# Mutations in a minibinder against UPF0102 protein KS4_31340

The target is UPF0102 protein KS4_31340 from Planctomycetota.

Target sequence: MKNLLNNLVNKVTDHITNRDTHIHTIGYRGETAATRFLRKNNYRIIRRNLKFRLGEVDILARDPDGQTIVLIEVKSTAAADNAPPPEVHVNHDKQEKLITLAAIIQKKFNLQLHPLRIDVITVTFPDKITAQPTIRHHPNAVEIGQSHWL

Starting binder: SEIEDILDKLVKAVEKDDDKKIEKYYEKLKRAFQRKGKLSKKEVKKVLDYVKKKTGDEDVADEVAWFILTIVASQ

Computed backbone of the complex, before any changes:
Amino acid sequence: MKNLLNNLVNKVTDHITNRDTHIHTIGYRGETAATRFLRKNNYRIIRRNLKFRLGEVDILARDPDGQTIVLIEVKSTAAADNAPPPEVHVNHDKQEKLITLAAIIQKKFNLQLHPLRIDVITVTFPDKITAQPTIRHHPNAVEIGQSHWL
Amino acid sequence: SEIEDILDKLVKAVEKDDDKKIEKYYEKLKRAFQRKGKLSKKEVKKVLDYVKKKTGDEDVADEVAWFILTIVASQ
């Protein structure tokens, strides 16, 4: 699958739009799959690829209770032989960035009265092109301390 | 056209997450592209634009577009 996708990029890069170029990447496909998963589970998608100077949030959503704002980090992988399961763990530096981004988002979108949660979604694509990916949702994968709610 | 009819069905199958119909219409689309021969970049763009018009769901359109590009890359 990776070799097919790399060949596709090389073959069509000069003649397709930036969006068309992105759809073949495993990261973009993973985000698309995660978005569809969230919608099926009654999440409301607020924004995708929300960018700030400090970093970006893959998906910003409202959970089914209608009150909790969820920052979602999407981790995508191919189910190749010998590939390890997608790592759910977020390293310390990325955790600090996500927590800081949550505070910035609260201020920018006037969400200070909403509970915040940081989740990870892992997306594993099988070798069969037409098969659906395996999606795992890990709520509260990055815990926000009480001192960060302010 | 034959390709457009297959694409309409593939879009609906993706919207419903119907794996069996997705595989069915992917294979029919692959065979139709094989009969047509190698598509020019302009022809590929027309097919991709057609899919974008057929569904208001951007995520469905992107998934069907990816299926098209995998078939084109295999030519």

All structures and binding outcomes here are computational predictions, and none has been measured.

## 1. D62E and E63A

In the binder's fourth helix, D62 hydrogen-bonds to target Y28 and E63 forms a salt bridge with target R36. The model says that mutating both weakens the interface. No reliable pose emerges, though alanine cannot preserve the salt bridge. The starting binder remains the working design.

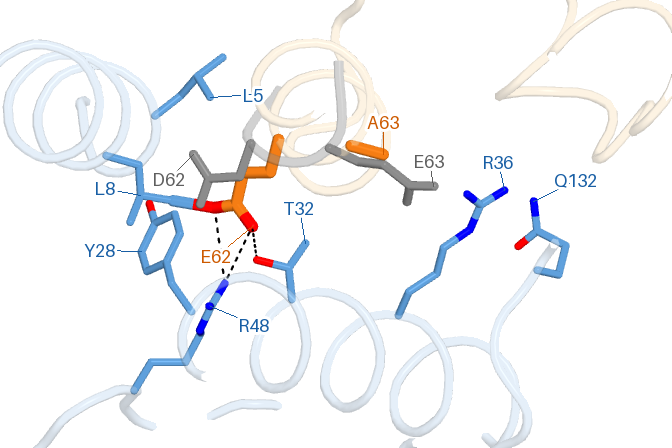
D62E and E63A near target Y28, T32 and R36, with old side chains gray, new ones orange and target residues blue. The close-ups each come from a single predicted structure, whose polar contacts are dashed; the text goes by what most predictions agree on, which may be fewer bonds.

## 2. D17E and W66F

Loop residue D17 pairs with target R36 and K40, while W66 in helix 4 rests on target L5, H24, R29 and I129. These mutations leave predicted binding about as it is and are not kept. E17 retains both salt bridges and F66 lies against target T25 and R29, suggesting that a smaller ring can serve.

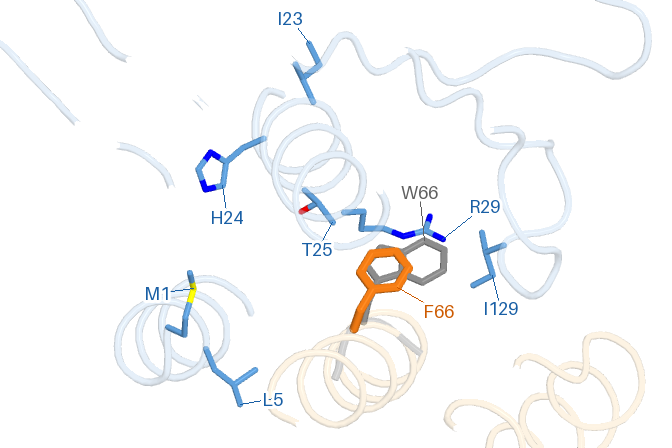
W66F near target T25, R29 and I129.

## 3. D17Q, E58V and A73W

D17 loses the charge it presents to target R36 and K40. In helix 4, E58 has no consistent partner and A73 touches target L8. The variant is expected to bind less well than the working design. Its placement is uncertain, so lost charge and added bulk are only possible causes.

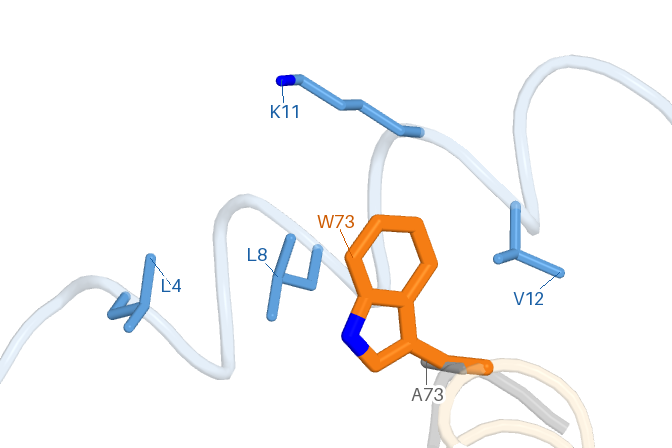
A73W near target L4, L8 and V12.

## 4. L48R, E63K and L69M

L48 in helix 3 grazes target D20, E63 pairs with target R36, and L69 in helix 4 contacts target I23. This set underperforms the working design by a wide predicted margin. No dependable pose results, but a lysine facing R36 could turn attraction into repulsion.

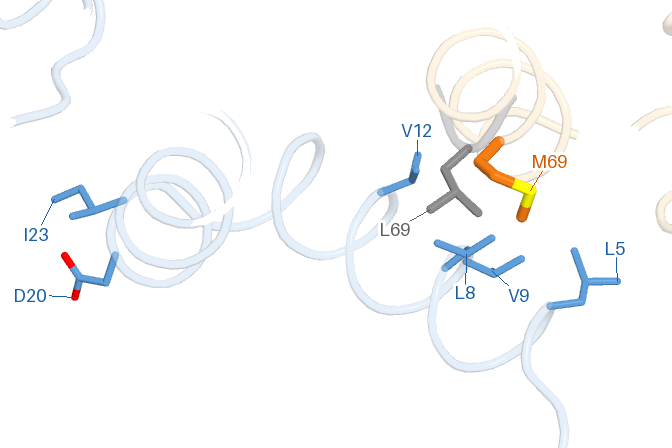
L69M near target V12, D20 and I23.

## 5. E23L and S74V

E23 in helix 2 forms a salt bridge with target K128, and S74, near the binder's C-terminus, has no stable contact. The model indicates a weaker interface. Leucine cannot pair with lysine, but without a settled pose the cause is unclear.

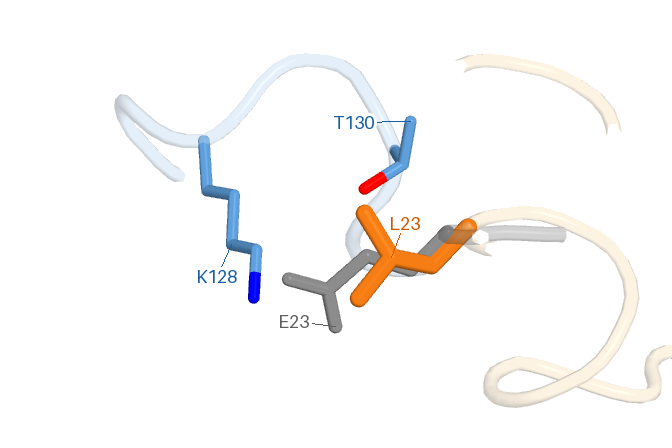
E23L near target K128 and T130.

## 6. A65F and F67T

In helix 4, A65 brushes target I23 and F67 lies against target I129 and T130. Together the mutations greatly weaken predicted binding. The complex is not modelled reliably, although a small polar threonine would plausibly cover I129 poorly.

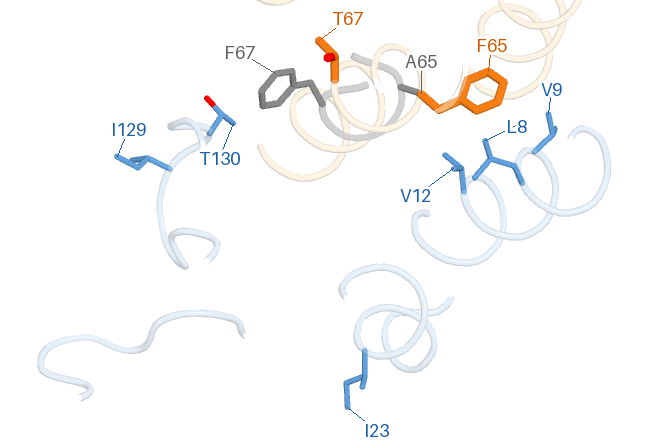
A65F and F67T near target I23, I129 and T130.

## 7. W66F and F67I

Both original rings touch target I129, with W66 also reaching L5, H24 and R29. The binder bearing both mutations is expected to hold the target less well than the working design. Its pose is uncertain. Since W66F is tolerated in step 2, losing the F67 ring is the likelier cause.

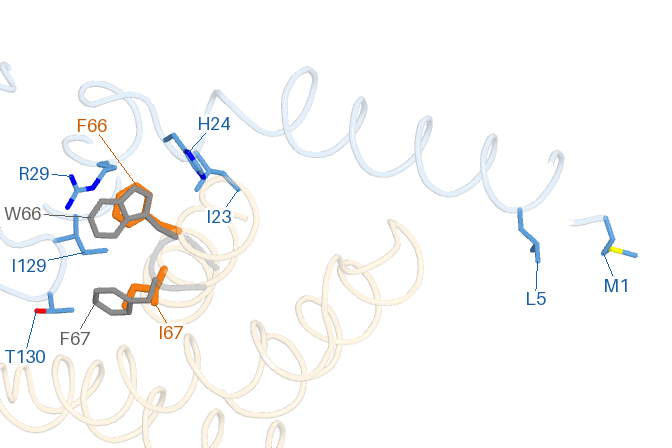
W66F and F67I near target R29, I129 and T130.

## 8. K52L and D59T

K52 in helix 3 pairs with target D20. D59 in helix 4 sits against target T32 and R36 and forms salt bridges with R39 and R48. The pair is predicted to outperform the working design and is carried forward.

The pose shifts: T59 fits against target T32, T35 and R36, binder E58 picks up target R39, and L52 has no regular partner. Binder W66 leaves target L5 and H24, and binder A73 leaves target L8. A better fit along the target helix may outweigh the lost salt bridges, though neither mutation is tested alone.

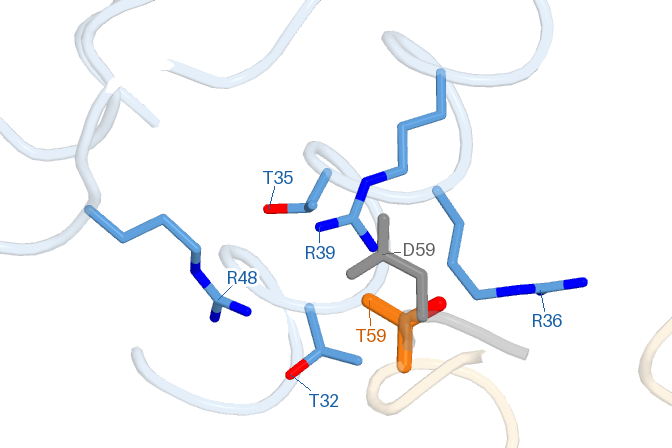
D59T near target T32, T35, R36 and R39.

## 9. V14N, D49H and D57Y

V14 in helix 1 makes a backbone hydrogen bond with target R36, D49 in helix 3 has no lasting contact, and loop residue D57 pairs with target R39. The model says these mutations weaken the interface severely. No trustworthy pose is found, but losing the acid beside R39 may contribute.

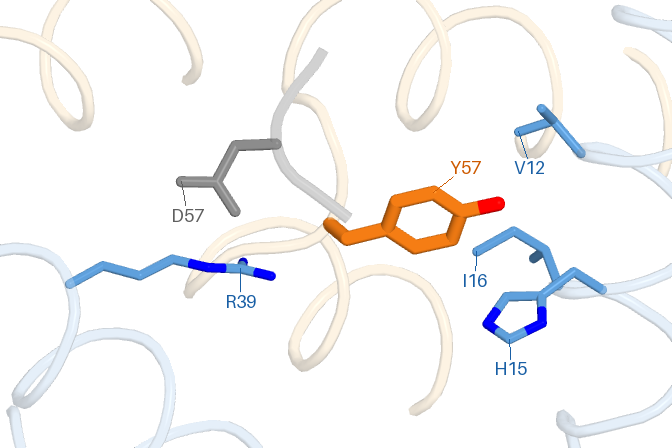
D57Y near target R39, with the variant laid onto the earlier design's pose.

## 10. D19Q and E23A

In helix 2, D19 lightly touches target T130 and Q132, and E23 pairs with target K128. Predicted binding is essentially unchanged, and the working design stays. Q19 rests on target Q132 while A23 only skims T130, so the K128 salt bridge appears dispensable here.

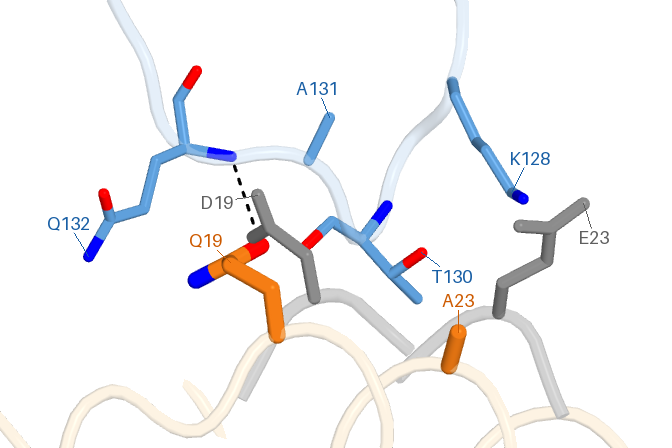
D19Q and E23A near target K128, T130 and Q132.

## 11. D62E and W66F

D62 hydrogen-bonds to target Y28 and touches T32, while W66 contacts target R29 and I129. The variant is expected to bind far better than the working design and replaces it.

E62 hydrogen-bonds to target T32 and forms a salt bridge with R48, probably helped by its longer reach. F66 settles against target T25 and R29. Both mutations appear earlier without a gain, so the benefit may depend on their pairing, the shifted pose or the retention of E63.

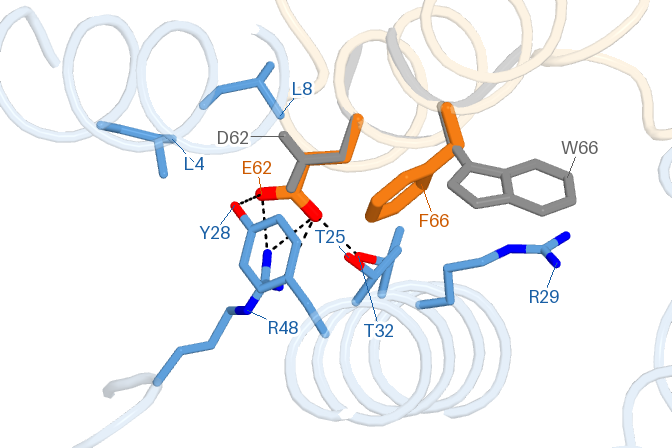
D62E and W66F near target T25, R29, T32 and R48, with the old binder laid onto the new pose.

## 12. K41V and F66L

K41 in helix 3 touches target T13, and F66 spans target T25 and R29. This set falls far behind the working design in the predictions. V41 meets target I16 instead, and L66 keeps only R29. Leucine may lack the broad face needed to cover this patch.

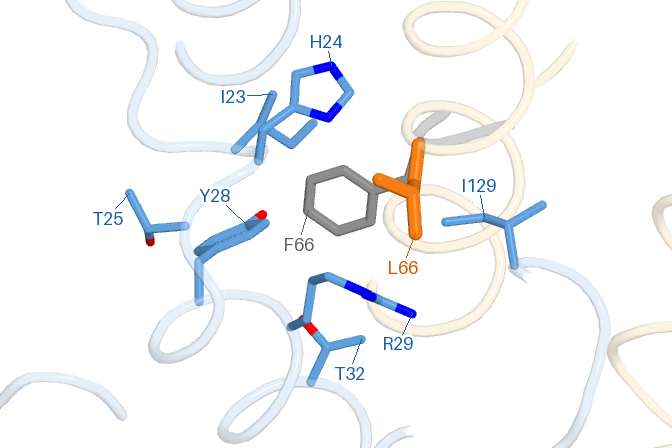
F66L near target T25 and R29.

## 13. D19S, E58W and L69Y

D19 hydrogen-bonds to target Q132, E58 now pairs with target R48, and L69 contacts target V12 and H15. The model points to a weaker interface. S19 scarcely reaches target Q132, W58 lies on target M1, L5 and R48, and Y69 moves to target I16. The new packing may not repay the lost polar contacts.

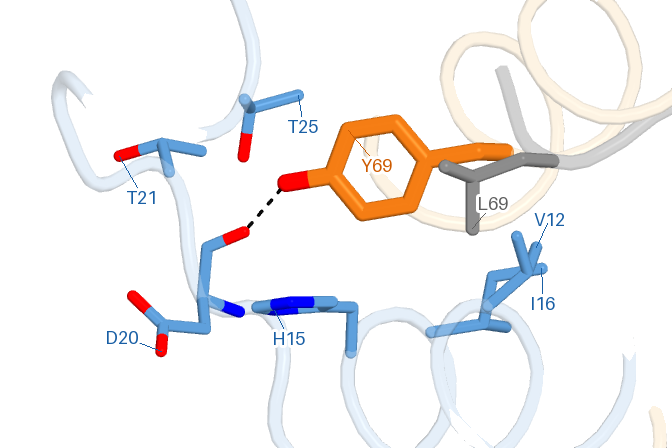
L69Y near target V12, H15 and I16.

## 14. D17W and D19S

D17 pairs with target R36 and K40, and D19 hydrogen-bonds to target Q132. The mutations leave predicted binding roughly level and are not adopted. W17 lies against target R36, Q132 and I135, S19 bonds to the Q132 backbone, and binder E63 switches from target R36 to R29. Packing by the large ring may substitute for the salt bridges.

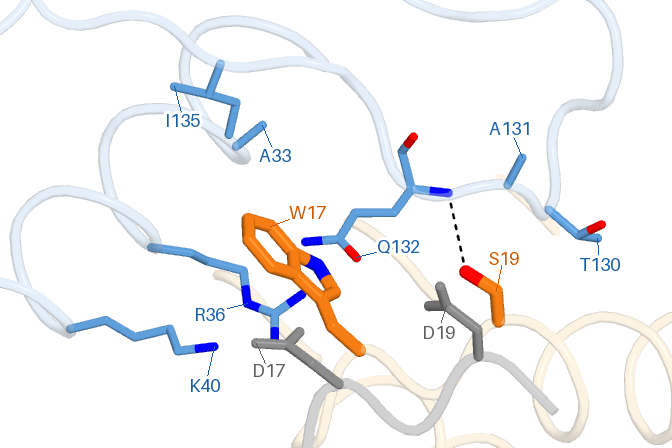
D17W and D19S near target R36, Q132 and I135.

## 15. D17A and F66M

D17 again gives up target R36 and K40, and F66 is the ring on target T25 and R29. This binder is expected to bind far less well than the working design. A17 makes no sustained contact and M66 only grazes R29. Either loss could be responsible, though the result agrees with step 12 in favoring a ring at 66.

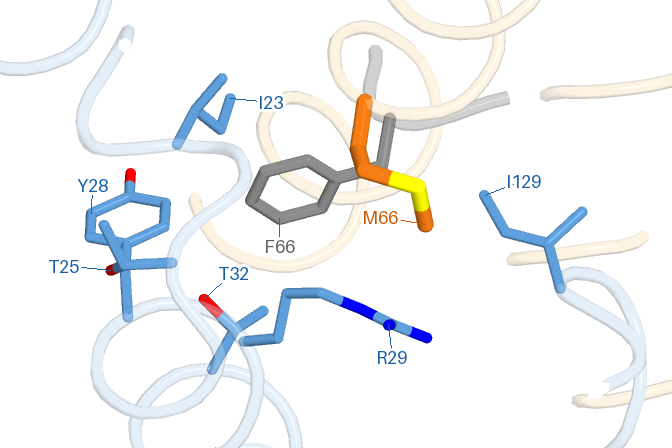
F66M near target T25 and R29.

## 16. L48I, V60N and L69F

L48 now contacts target V9 and V12, V60 in helix 4 brushes target R36, and L69 touches target V12 and H15. The set is predicted to underperform the working design. I48 keeps the same partners, N60 hydrogen-bonds to target R36, and F69 adds target T25. These contacts do not explain the decline.

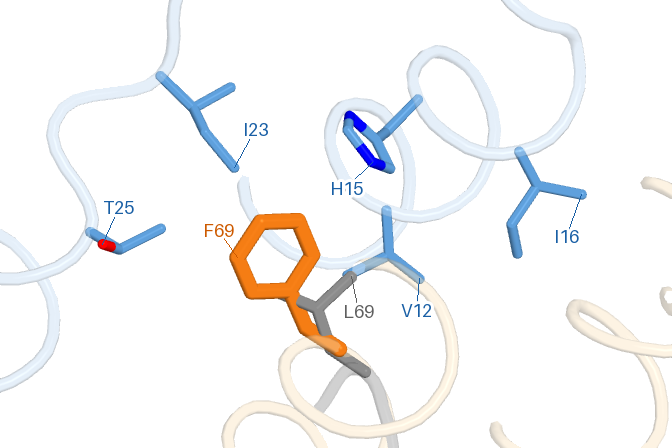
L69F near target V12, H15 and T25.

## 17. D17E, I22K and T70H

D17 pairs with target R36 and K40, I22 in helix 2 touches target T130, and T70 in helix 4 touches target I129. The model says these mutations strengthen the interface, and they enter the working design.

E17 keeps target K40 and touches Q132, while H70 stays on target I129. K22 still rests on target T130 and adds hydrogen bonds to its backbone and to Q132. Lysine's long stem and polar tip seem suited to this target loop, but its contribution is not isolated.

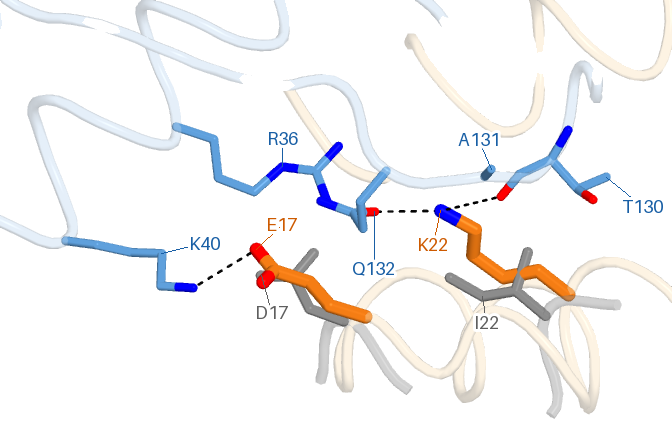
D17E and I22K near target K40, T130 and Q132.

## 18. E17D, L52V and V72Q

E17 pairs with target K40, L52 now contacts target M1 and L5, and V72 in helix 4 skims target I16. Predicted binding stays about the same, so the working design stands. D17 regains target R36, V52 keeps only target L5, and Q72 has no firm contact. Either acid appears acceptable at 17.

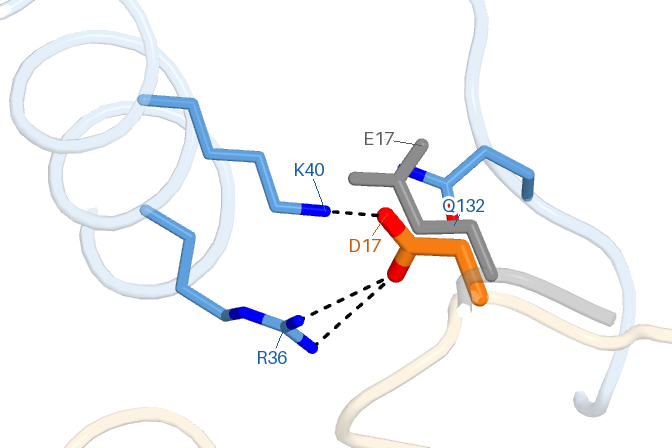
E17D near target R36, K40 and Q132.

## What the predictions favor

The best design comes from step 17 and carries D17E, I22K, K52L, D59T, D62E, W66F and T70H. Its interface is modelled with confidence, and its predicted binding is far better than that of the starting binder.

Final binder: SEIEDILDKLVKAVEKEDDKKKEKYYEKLKRAFQRKGKLSKKEVKKVLDYVLKKTGDETVAEEVAFFILHIVASQ

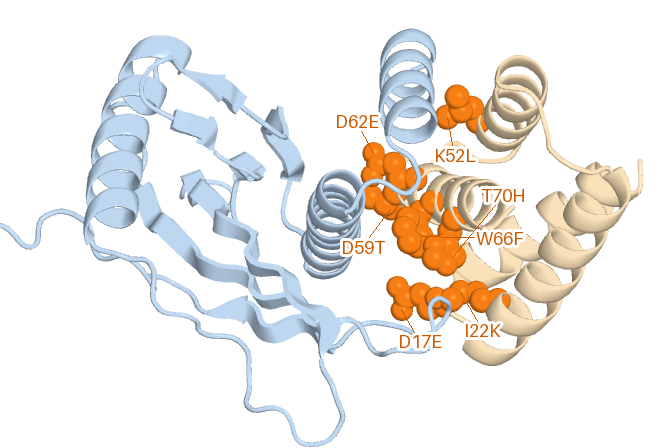
The final complex, with the target pale blue, the binder pale orange and side chains that differ from the start as orange spheres.

Along the arginine-rich target helix, the predictions favor acids at binder positions 57 and 63, facing R39 and R36, and a compact threonine at 59. Binder E62 reaches target T32 and the strand residue R48. Position 17 accepts either acid beside target K40, or apparently a tryptophan that packs nearby.

Phenylalanines at binder 66 and 67 cover target T25, R29, I129 and T130. Binder D19, K22, Y26 and H70 engage the target loop from I129 to Q132 through packing and hydrogen bonds, while binder leucines 48, 52 and 69 meet the target's hydrophobic N-terminal region.

The predictions argue against non-aromatic residues at 66 or 67, removing the acids at 57 or 63, and aromatic residues at 69. Each caution is an inference from mutations made in combination.